# Substitutions in a nanobody against a RES domain-containing protein

The target is a RES domain-containing protein: MTSGTLHFWRVEKKIFAASAKTGEGARSAGGRWNSPGLPAIYCGQTLALSVMEILVHAITPEERADPRVWFKLSVPRAACRTLSLKRLPPGWNQPAIHPATVAIGDQWLRSRVSVALRVPSAVIPGEWNCILNPAHPAFKKLVRWSKPEPLKIDGSVRQVSHIFLSM

The starting nanobody binder, numbered sequentially: QVQLVESGGGLVQPGGSLRLSCAASGFTVYDAEMYWVRQAPGKGPEWLSHMEAGSDTTKYTDSVKGRFTISRDNAKNTLYLQMNSLKPDDTAVYYCVAILLDEEIGMYWGQGTQVTVSS

Predicted complex (target, then binder):
């Protein structure tokens, strides 16, 4: 249904928790859905998905052990738009970032048509991530953030996920 | 309903010129990010040129910079690609692409028009 509230989860390195709302990481580095220079905040539809998205890129034990916090985000459903899977080219979800996903994200960020855009996960087929636009005029009003909570993941998961991801 | 219809392709000798047209309906070309993309046989798509929504700002990939010019005619709701100094390597199907932020956010493609540069 179209009314109500959607929830998303953001995992952040603890040292960056105070600046989590800026989208500076994505502004600086770019991502699958934005060029460098455009601030964006990448979130998952669940905490578990958000953790998996981090672990896919955390190759070393030190990176996996880096202290992190998580936030639960609340966004009105009416403030969210959803990308259509049929409007993506084949291969959009390969490890190498496809220029089409960047172009779509850039256009969405510049247009400020919505605070949030639900996008499919390239890591877990069938699941969804959410991109937030911190430059949207209504961002501070419409996006509610929980307090940061320490991310506590069983140590065996951190060790095993390195093995699976490196294979 | 959204439609993009390319025309103006054909056979041309090296060094020649062609102008491609993309007639759009169902949206206003000025309000959309517009792209020309080409695909040569056995190769992935190459994003050639881009015209930003709401402005006259244009961008080009290095392979066509100085030779190709993207433009639009808002009164005709049409995007153009002027291609000069054509080379055999420019042989491809050329697509007009719009990124729309309407009900179904994403990419909308035309059917493509064939350009063949050959002696």
């Amino acid at each position: 249904m179209t009314s109500g509230t959607l929830h998303f989860w953001r995992v952040e390195k603890k040292i960056f928790a105070a600046s989590a709302k800026t989208g500076e990481g994505a502004r600086s580095a770019g991502g699958r859905w934005n060029s460098p220079g455009l601030p964006a905040i990448y979130c998952g539809q669940t905490l578990a998905l958000s953790v998996m998205e981090i672990l896919v890129h955390a190759i070393t034990p030190e990176e996996r052990a880096d202290p992190r916090v998580w936030f639960k985000l609340s966004v009105p459903r009416a403030a969210c738009r959803t990308l259509s899977l049929k409007r993506l080219p084949p291969g959009w979800n390969q490890p190498a970032i496809h220029p089409a996903t960047v172009a779509i994200g850039d256009q969405w960020l510049r247009s400020r048509v919505s605070v949030a855009l639900r996008v499919p996960s390239a890591v877990i087929p069938g699941e969804w991530n959410c991109i937030l636009n911190p430059a949207h005029p209504a961002f501070k009003k419409l996006v509610r953030w929980s307090k940061p909570e320490p991310l506590k993941i069983d140590g065996s998961v951190r060790q095993v996920s390195h093995i699976f991801l490196s294979m | 309903q959204v439609q993009l219809v390319e025309s103006g392709g054909g056979l041309v000798q090296p060094g020649g010129s062609l102008r491609l047209s993309c007639a759009a309906s169902g949206f206003t070309v000025y309000d959309a990010e517009m792209y020309w993309v080409r695909q040569a046989p056995g190769k992935g798509p190459e994003w050639l040129s881009h015209m930003e929504a709401g402005s006259d700002t244009t961008k080009y990939t290095d392979s066509v910079k100085g030779r190709f010019t993207i433009s639009r005619d808002n009164a005709k709701n049409t995007l153009y690609l002027q291609m000069n100094s054509l080379k055999p390597d420019d042989t491809a199907v050329y697509y007009c692409v719009a990124i729309l932020l309407d009900e179904e956010i994403g990419m909308y493609w035309g059917q493509g028009t064939q350009v063949t540069v050959s002696s």

All structures and outcomes here are computed predictions, and none has been confirmed by experiment.

## Round 1: E33A/A53P/G54R

What is your best estimate: does E33A/A53P/G54R strengthen, weaken or preserve binding?

Result: It strengthens binding, by this estimate. Binder A33 lies against target Q107, as E33 did, while positions 53 and 54 make little or no contact. Binder Y35 and E52 gain hydrogen bonds to Q107, and D102 gains a backbone hydrogen bond to target R81. Binder E104 loses its salt bridges to target K86 and R87, and M107 its backbone bond to R87.

The smaller alanine may make room around Q107, though no substitution can be credited alone. This design becomes the parent, the best so far and the basis for further changes.

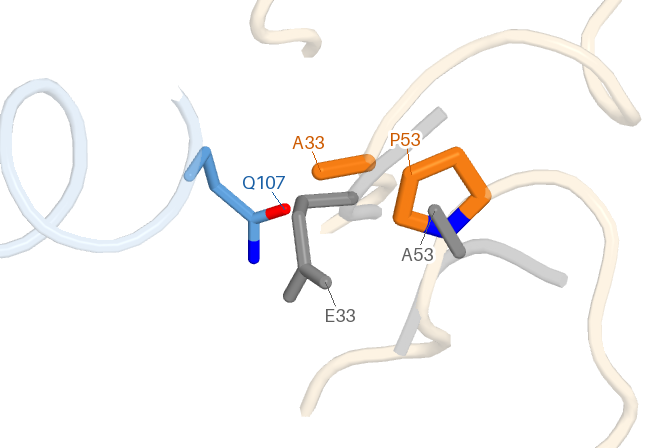
E33A and A53P near target Q107, with old side chains gray, new ones orange and target residues blue. Only one of the repeated predictions is pictured each time, with dashes for its possible hydrogen bonds; the text goes by what most predictions agree on, which may be fewer bonds.

## Round 2: E104G

Is E104G predicted to be deleterious to binding?

Result: Yes, strongly. In the binder's CDR3 loop, E104 rests against target S84 and hydrogen-bonds to it, whereas glycine keeps no lasting contact. Glycine may also loosen the loop. The parent stays.

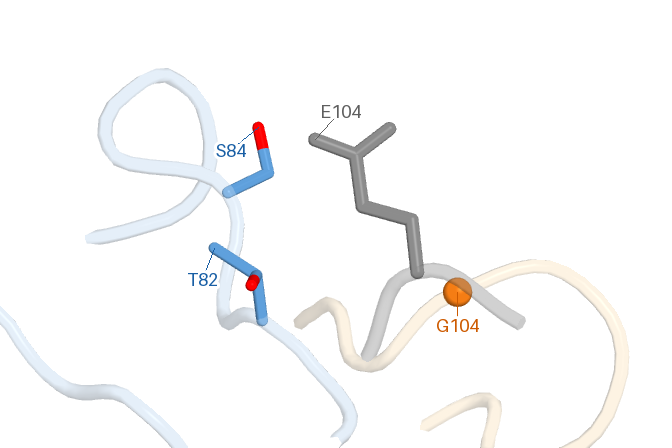
E104G beside target T82 and S84.

## Round 3: H50F

Would you expect H50F to destabilise the complex?

Result: Yes, it is likely much less stable. Binder H50, in CDR2, only grazes target Q107, and phenylalanine makes no consistent contact. Binder W47 now reaches target H98, but Y35 and E52 lose their hydrogen bonds to Q107, and E52 its salt bridge to target R110. The larger, nonpolar ring probably disturbs this polar network. H50 is kept.

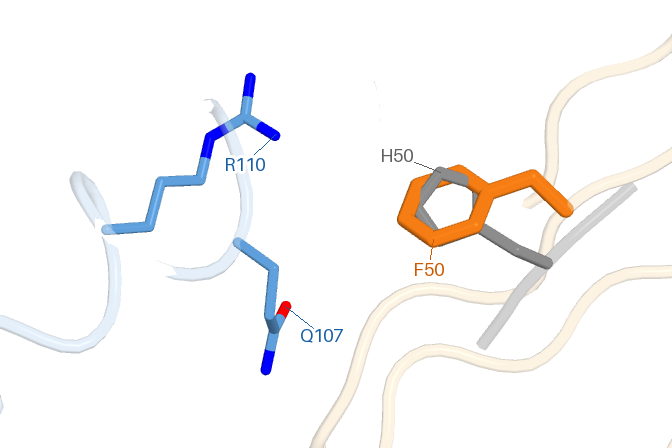
H50F with target Q107 and R110.

## Round 4: A33V/I105D/Y108K

How would you rate A33V/I105D/Y108K for predicted binding?

Result: Very harmful, most likely, and the variant cannot be placed reliably on the target. In the parent, binder A33 meets target Q107, Y108 meets target R87, and I105 nestles against target R81, L83 and L117. Aspartate may be costly in that partly hydrophobic spot, and lysine may repel R87, but the effects cannot be separated. The parent stays.

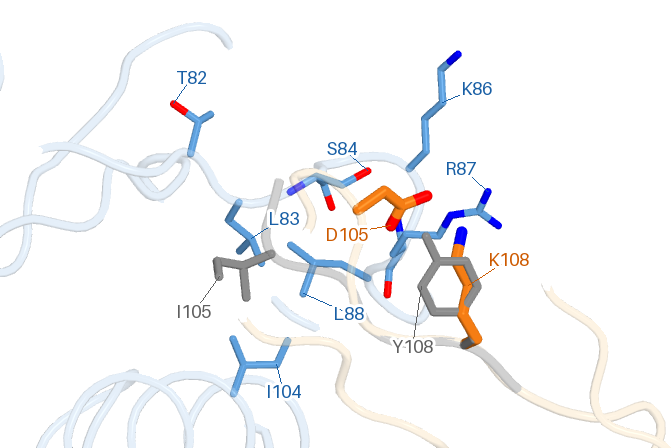
I105D and Y108K overlaid on the parent's pose, near target L83, S84 and R87.

## Round 5: E52Y/I99Y/I105K

If I introduce E52Y/I99Y/I105K, does predicted binding go down?

Result: Yes, it drops sharply, and no dependable complex emerges. Tyrosine cannot reproduce binder E52's salt bridge to target R110. Another tyrosine may crowd binder I99's place against target A103, I104 and Q107, while K105 would bring positive charge near target R81. Any of these could contribute, and none is kept.

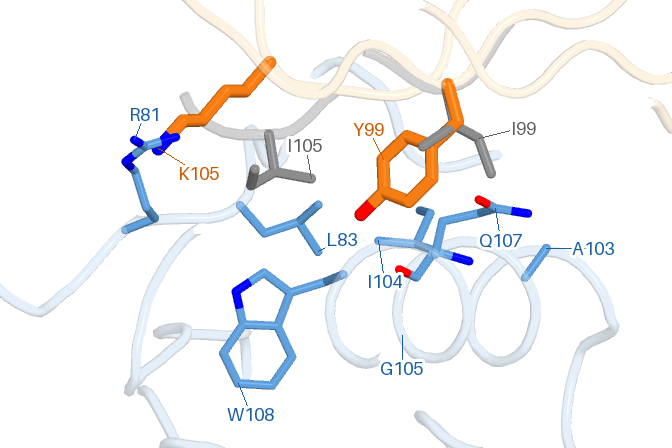
I105K and I99Y overlaid on the parent's pose, near target R81, L83, I104 and Q107.

## Round 6: L101I

By your estimate, does L101I strengthen, weaken or preserve binding?

Result: It weakens binding greatly, by this estimate. Isoleucine keeps leucine's contact with target Q107 and adds target S111 and V113. Binder M107 regains its backbone bond to target R87, but I105 loses its backbone bond to target T82 and its contact with target L117. Branching near the backbone may shift CDR3, though the contacts do not explain so large a loss. L101 is kept.

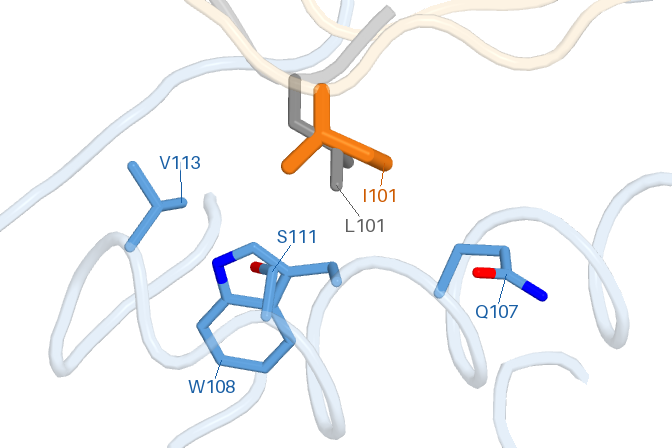
L101I among target Q107, W108, S111 and V113.

## Round 7: A33G/Y35W/I105P

Is A33G/Y35W/I105P predicted to be deleterious?

Result: No, it is about neutral. Binder positions 35 and 52 lose their hydrogen bonds to target Q107, but G33 and I99 gain backbone hydrogen bonds to it. Proline, lacking an amide hydrogen, gives up the backbone bond to target T82 yet keeps the one to S84. Binder D102 releases target R81, while L101 reaches target W108 and V113. Gains and losses seem to cancel, and the parent stays.

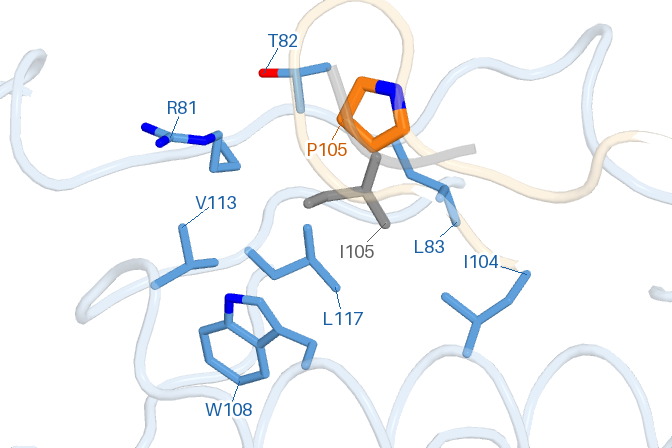
I105P with target R81, T82, L83 and L117.

## Round 8: M107A

Would you expect M107A to destabilise the complex?

Result: No, the complex is likely stabilised. Binder M107 lies against target A100 and I104. Alanine keeps the I104 contact and forms a backbone hydrogen bond with target R87. Binder E104 regains its salt bridge to R87 and L101 meets target W108, although I105 lets go of target T82 and L117. A smaller side chain may let CDR3 settle closer to R87. This design becomes the parent.

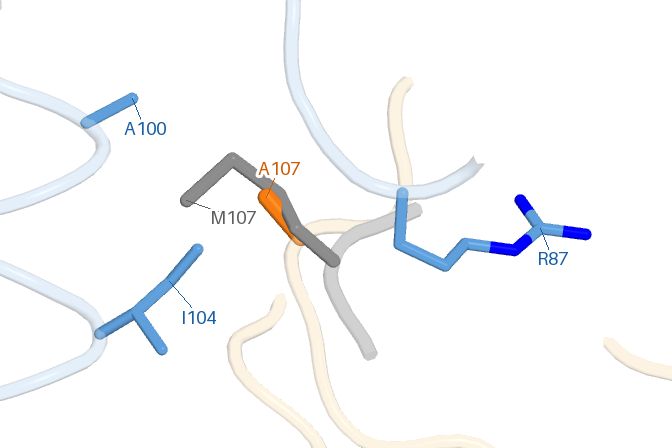
M107A with target R87, A100 and I104.

## Round 9: Y108D

How would you rate Y108D for predicted binding?

Result: Harmful, most likely. Like tyrosine, aspartate touches target R87, and both it and binder D102 gain salt bridges there. However, binder E104 loses its hold on target S84 and its packing against R87. New charge pairs and backbone bonds apparently do not repay that rearrangement. Y108 is kept.

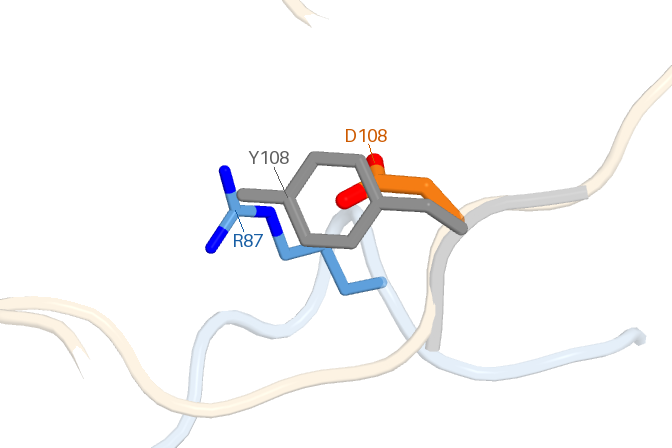
Y108D beside target R87.

## Round 10: I99G

If I introduce I99G, does predicted binding go down?

Result: Yes, steeply, and the binder's placement becomes uncertain. Binder I99 sits against I104 and Q107 on a target helix. Glycine removes that hydrophobic side chain, probably leaving a gap. The parent stays.

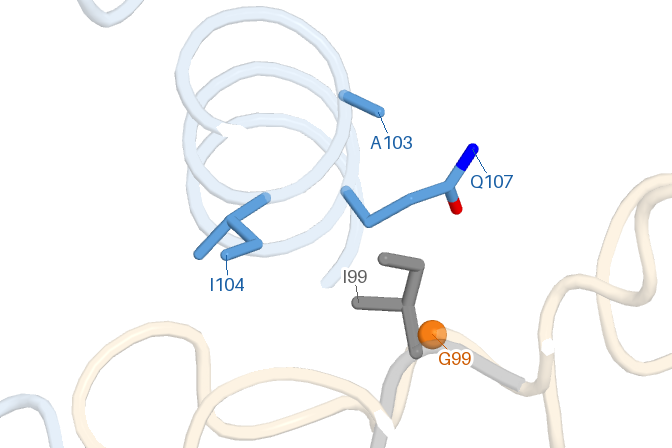
I99G overlaid on the parent's pose, with target A103, I104 and Q107.

## Round 11: I99F

Would you estimate that I99F strengthens, weakens or preserves binding?

Result: It weakens binding greatly, by this estimate, with no trustworthy bound arrangement. Phenylalanine is hydrophobic too, but its broad ring may not fit against target I104 and Q107. Together with I99G, this suggests that size and shape both matter. I99 is kept.

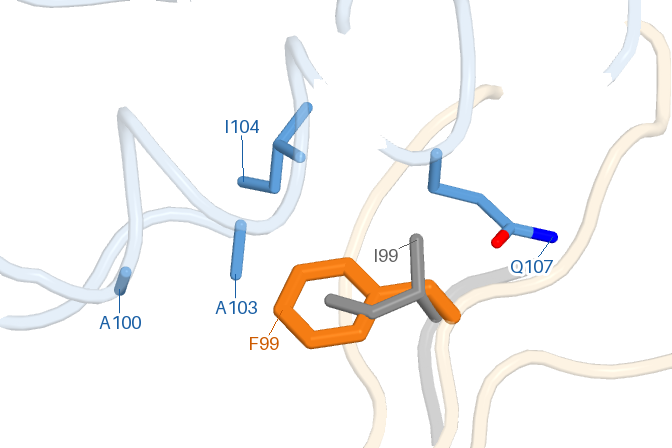
I99F with target A100, A103, I104 and Q107.

## Round 12: P53I/I99Y/E104N

Is P53I/I99Y/E104N predicted to be deleterious?

Result: Yes, severely, and no convincing complex forms. Binder P53 hardly meets the target, so suspicion falls on the other two changes. Position 99 again receives a ring, and neutral asparagine cannot keep binder E104's salt bridges to target K86 and R87. The parent stays.

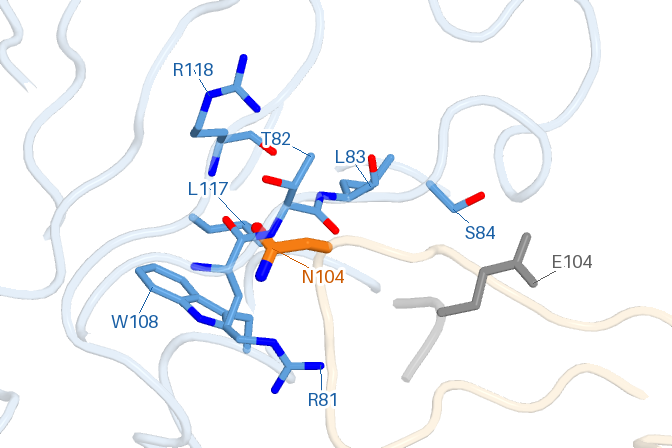
E104N overlaid on the parent's pose, near target R81, T82, L83 and S84.

## Round 13: I99L/L101D/E103D

Would you expect I99L/L101D/E103D to destabilise the complex?

Result: Yes, it is likely greatly destabilised, with no reliable placement. Binder L101 lies against target Q107 and W108, where a carboxylate would probably be costly to bury. I99L also reshapes a sensitive contact, while binder E103 only brushes target R81. The blame cannot be divided, and the parent stays.

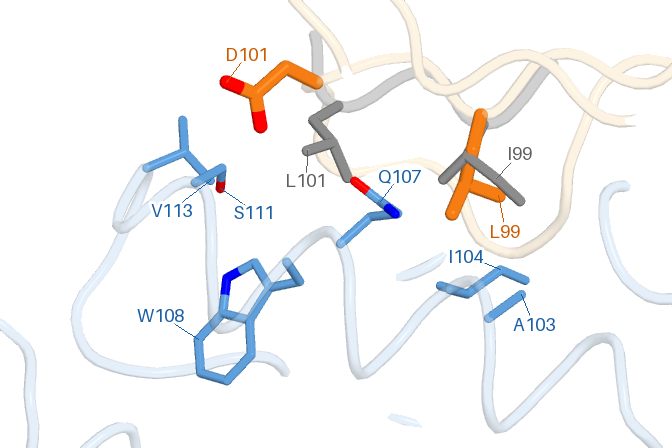
L101D and I99L overlaid on the parent's pose, near target I104, Q107 and W108.

## Round 14: E103Y/I105V/G106W

How would you rate E103Y/I105V/G106W for predicted binding?

Result: Very harmful, most likely, leaving the bound arrangement unresolved. Binder G106 skims target R87 and I104, and there may be no room for tryptophan. The other two substitutions alter residues near target R81 and could also contribute. None is kept.

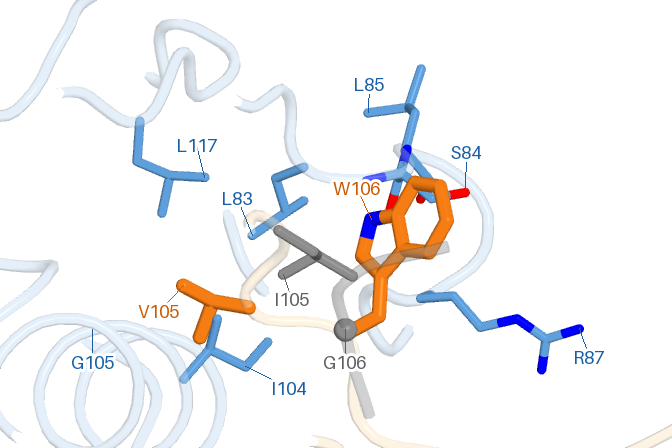
I105V and G106W overlaid on the parent's pose, near target L83, S84, R87 and I104.

## Round 15: Y108N

If I introduce Y108N, does predicted binding go down?

Result: Yes, it drops. Tyrosine rests against target R87, which asparagine scarcely reaches. As with Y108D, binder E104 gains a backbone hydrogen bond to R87 but loses its bond to target S84. The ring may therefore help position the loop. Y108 is kept.

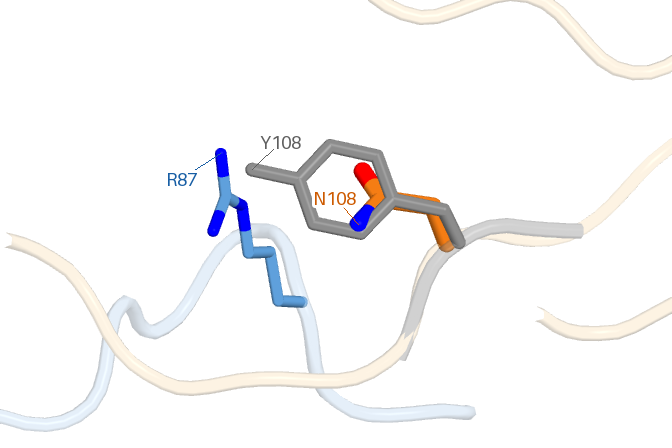
Y108N beside target R87.

## Round 16: D102S/E104P/I105P

What is your estimate: does D102S/E104P/I105P strengthen, weaken or preserve binding?

Result: It weakens binding greatly, by this estimate, and the binder docks differently. The original residues hold target R81, S84, K86 and R87. Now positions 102 and 104 have no persistent partner, and P105 meets target L47 and W70. Since I105P is tolerated in round 7's combination, losing E104 or having adjacent prolines may matter more. The parent stays.

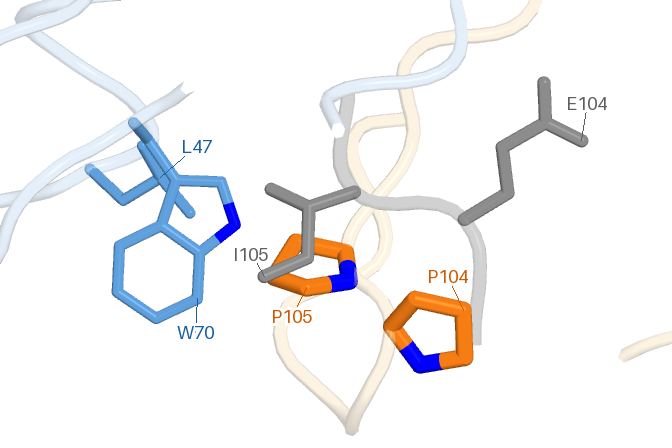
I105P and E104P with target L47 and W70, the parent overlaid on the new pose.

## Round 17: D102G/E104R/I105F

Is D102G/E104R/I105F predicted to be deleterious?

Result: Yes, strongly, and no credible complex is found. The loop loses two acidic residues facing target R81, K86 and R87, and gains an arginine they would likely repel. Phenylalanine may also strain the backbone pairing with target S84. The parent stays.

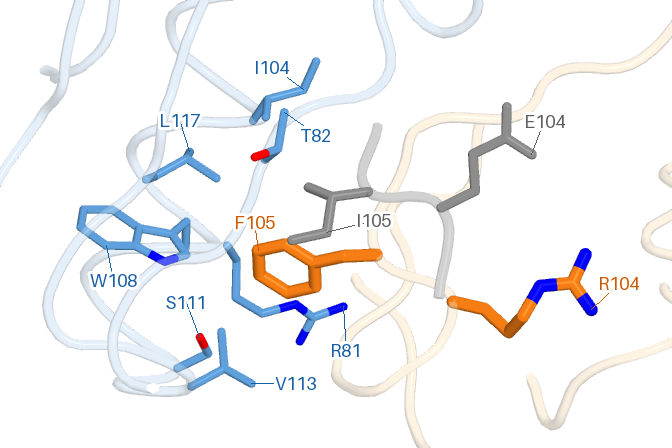
I105F and E104R overlaid on the parent's pose, near target R81, T82, W108 and L117.

## The final design and what the target wants

The best design comes from round 8. It carries E33A/A53P/G54R/M107A and is predicted to bind far better than the starting nanobody.

Final sequence: QVQLVESGGGLVQPGGSLRLSCAASGFTVYDAAMYWVRQAPGKGPEWLSHMEPRSDTTKYTDSVKGRFTISRDNAKNTLYLQMNSLKPDDTAVYYCVAILLDEEIGAYWGQGTQVTVSS

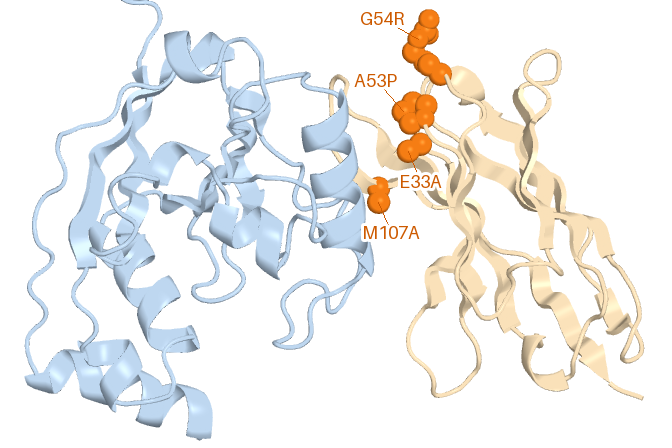
The final complex, with the target pale blue, the binder pale orange and the side chains of E33A/A53P/G54R/M107A as orange spheres.

Along the target helix from P99 to R110, the predictions favor hydrophobic side chains of the appropriate shape: binder I99 and L101, alongside framework W47. They also favor polar partners for target Q107 and R110, supplied by binder Y35 and E52 with H50 nearby. A small residue at binder position 33 may help, though it is never tested alone.

Along the target stretch from R81 to R87, the predictions favor glutamate at binder position 104, a small alanine at 107 and tyrosine at 108, with position 105 pairing its backbone with target S84.

They disfavor glycine or an aromatic ring at binder position 99, isoleucine at 101, phenylalanine at 50, loss of E104 and short polar residues at 108. Charges at 101 or 105 also look unfavorable, although that evidence comes only from combined substitutions.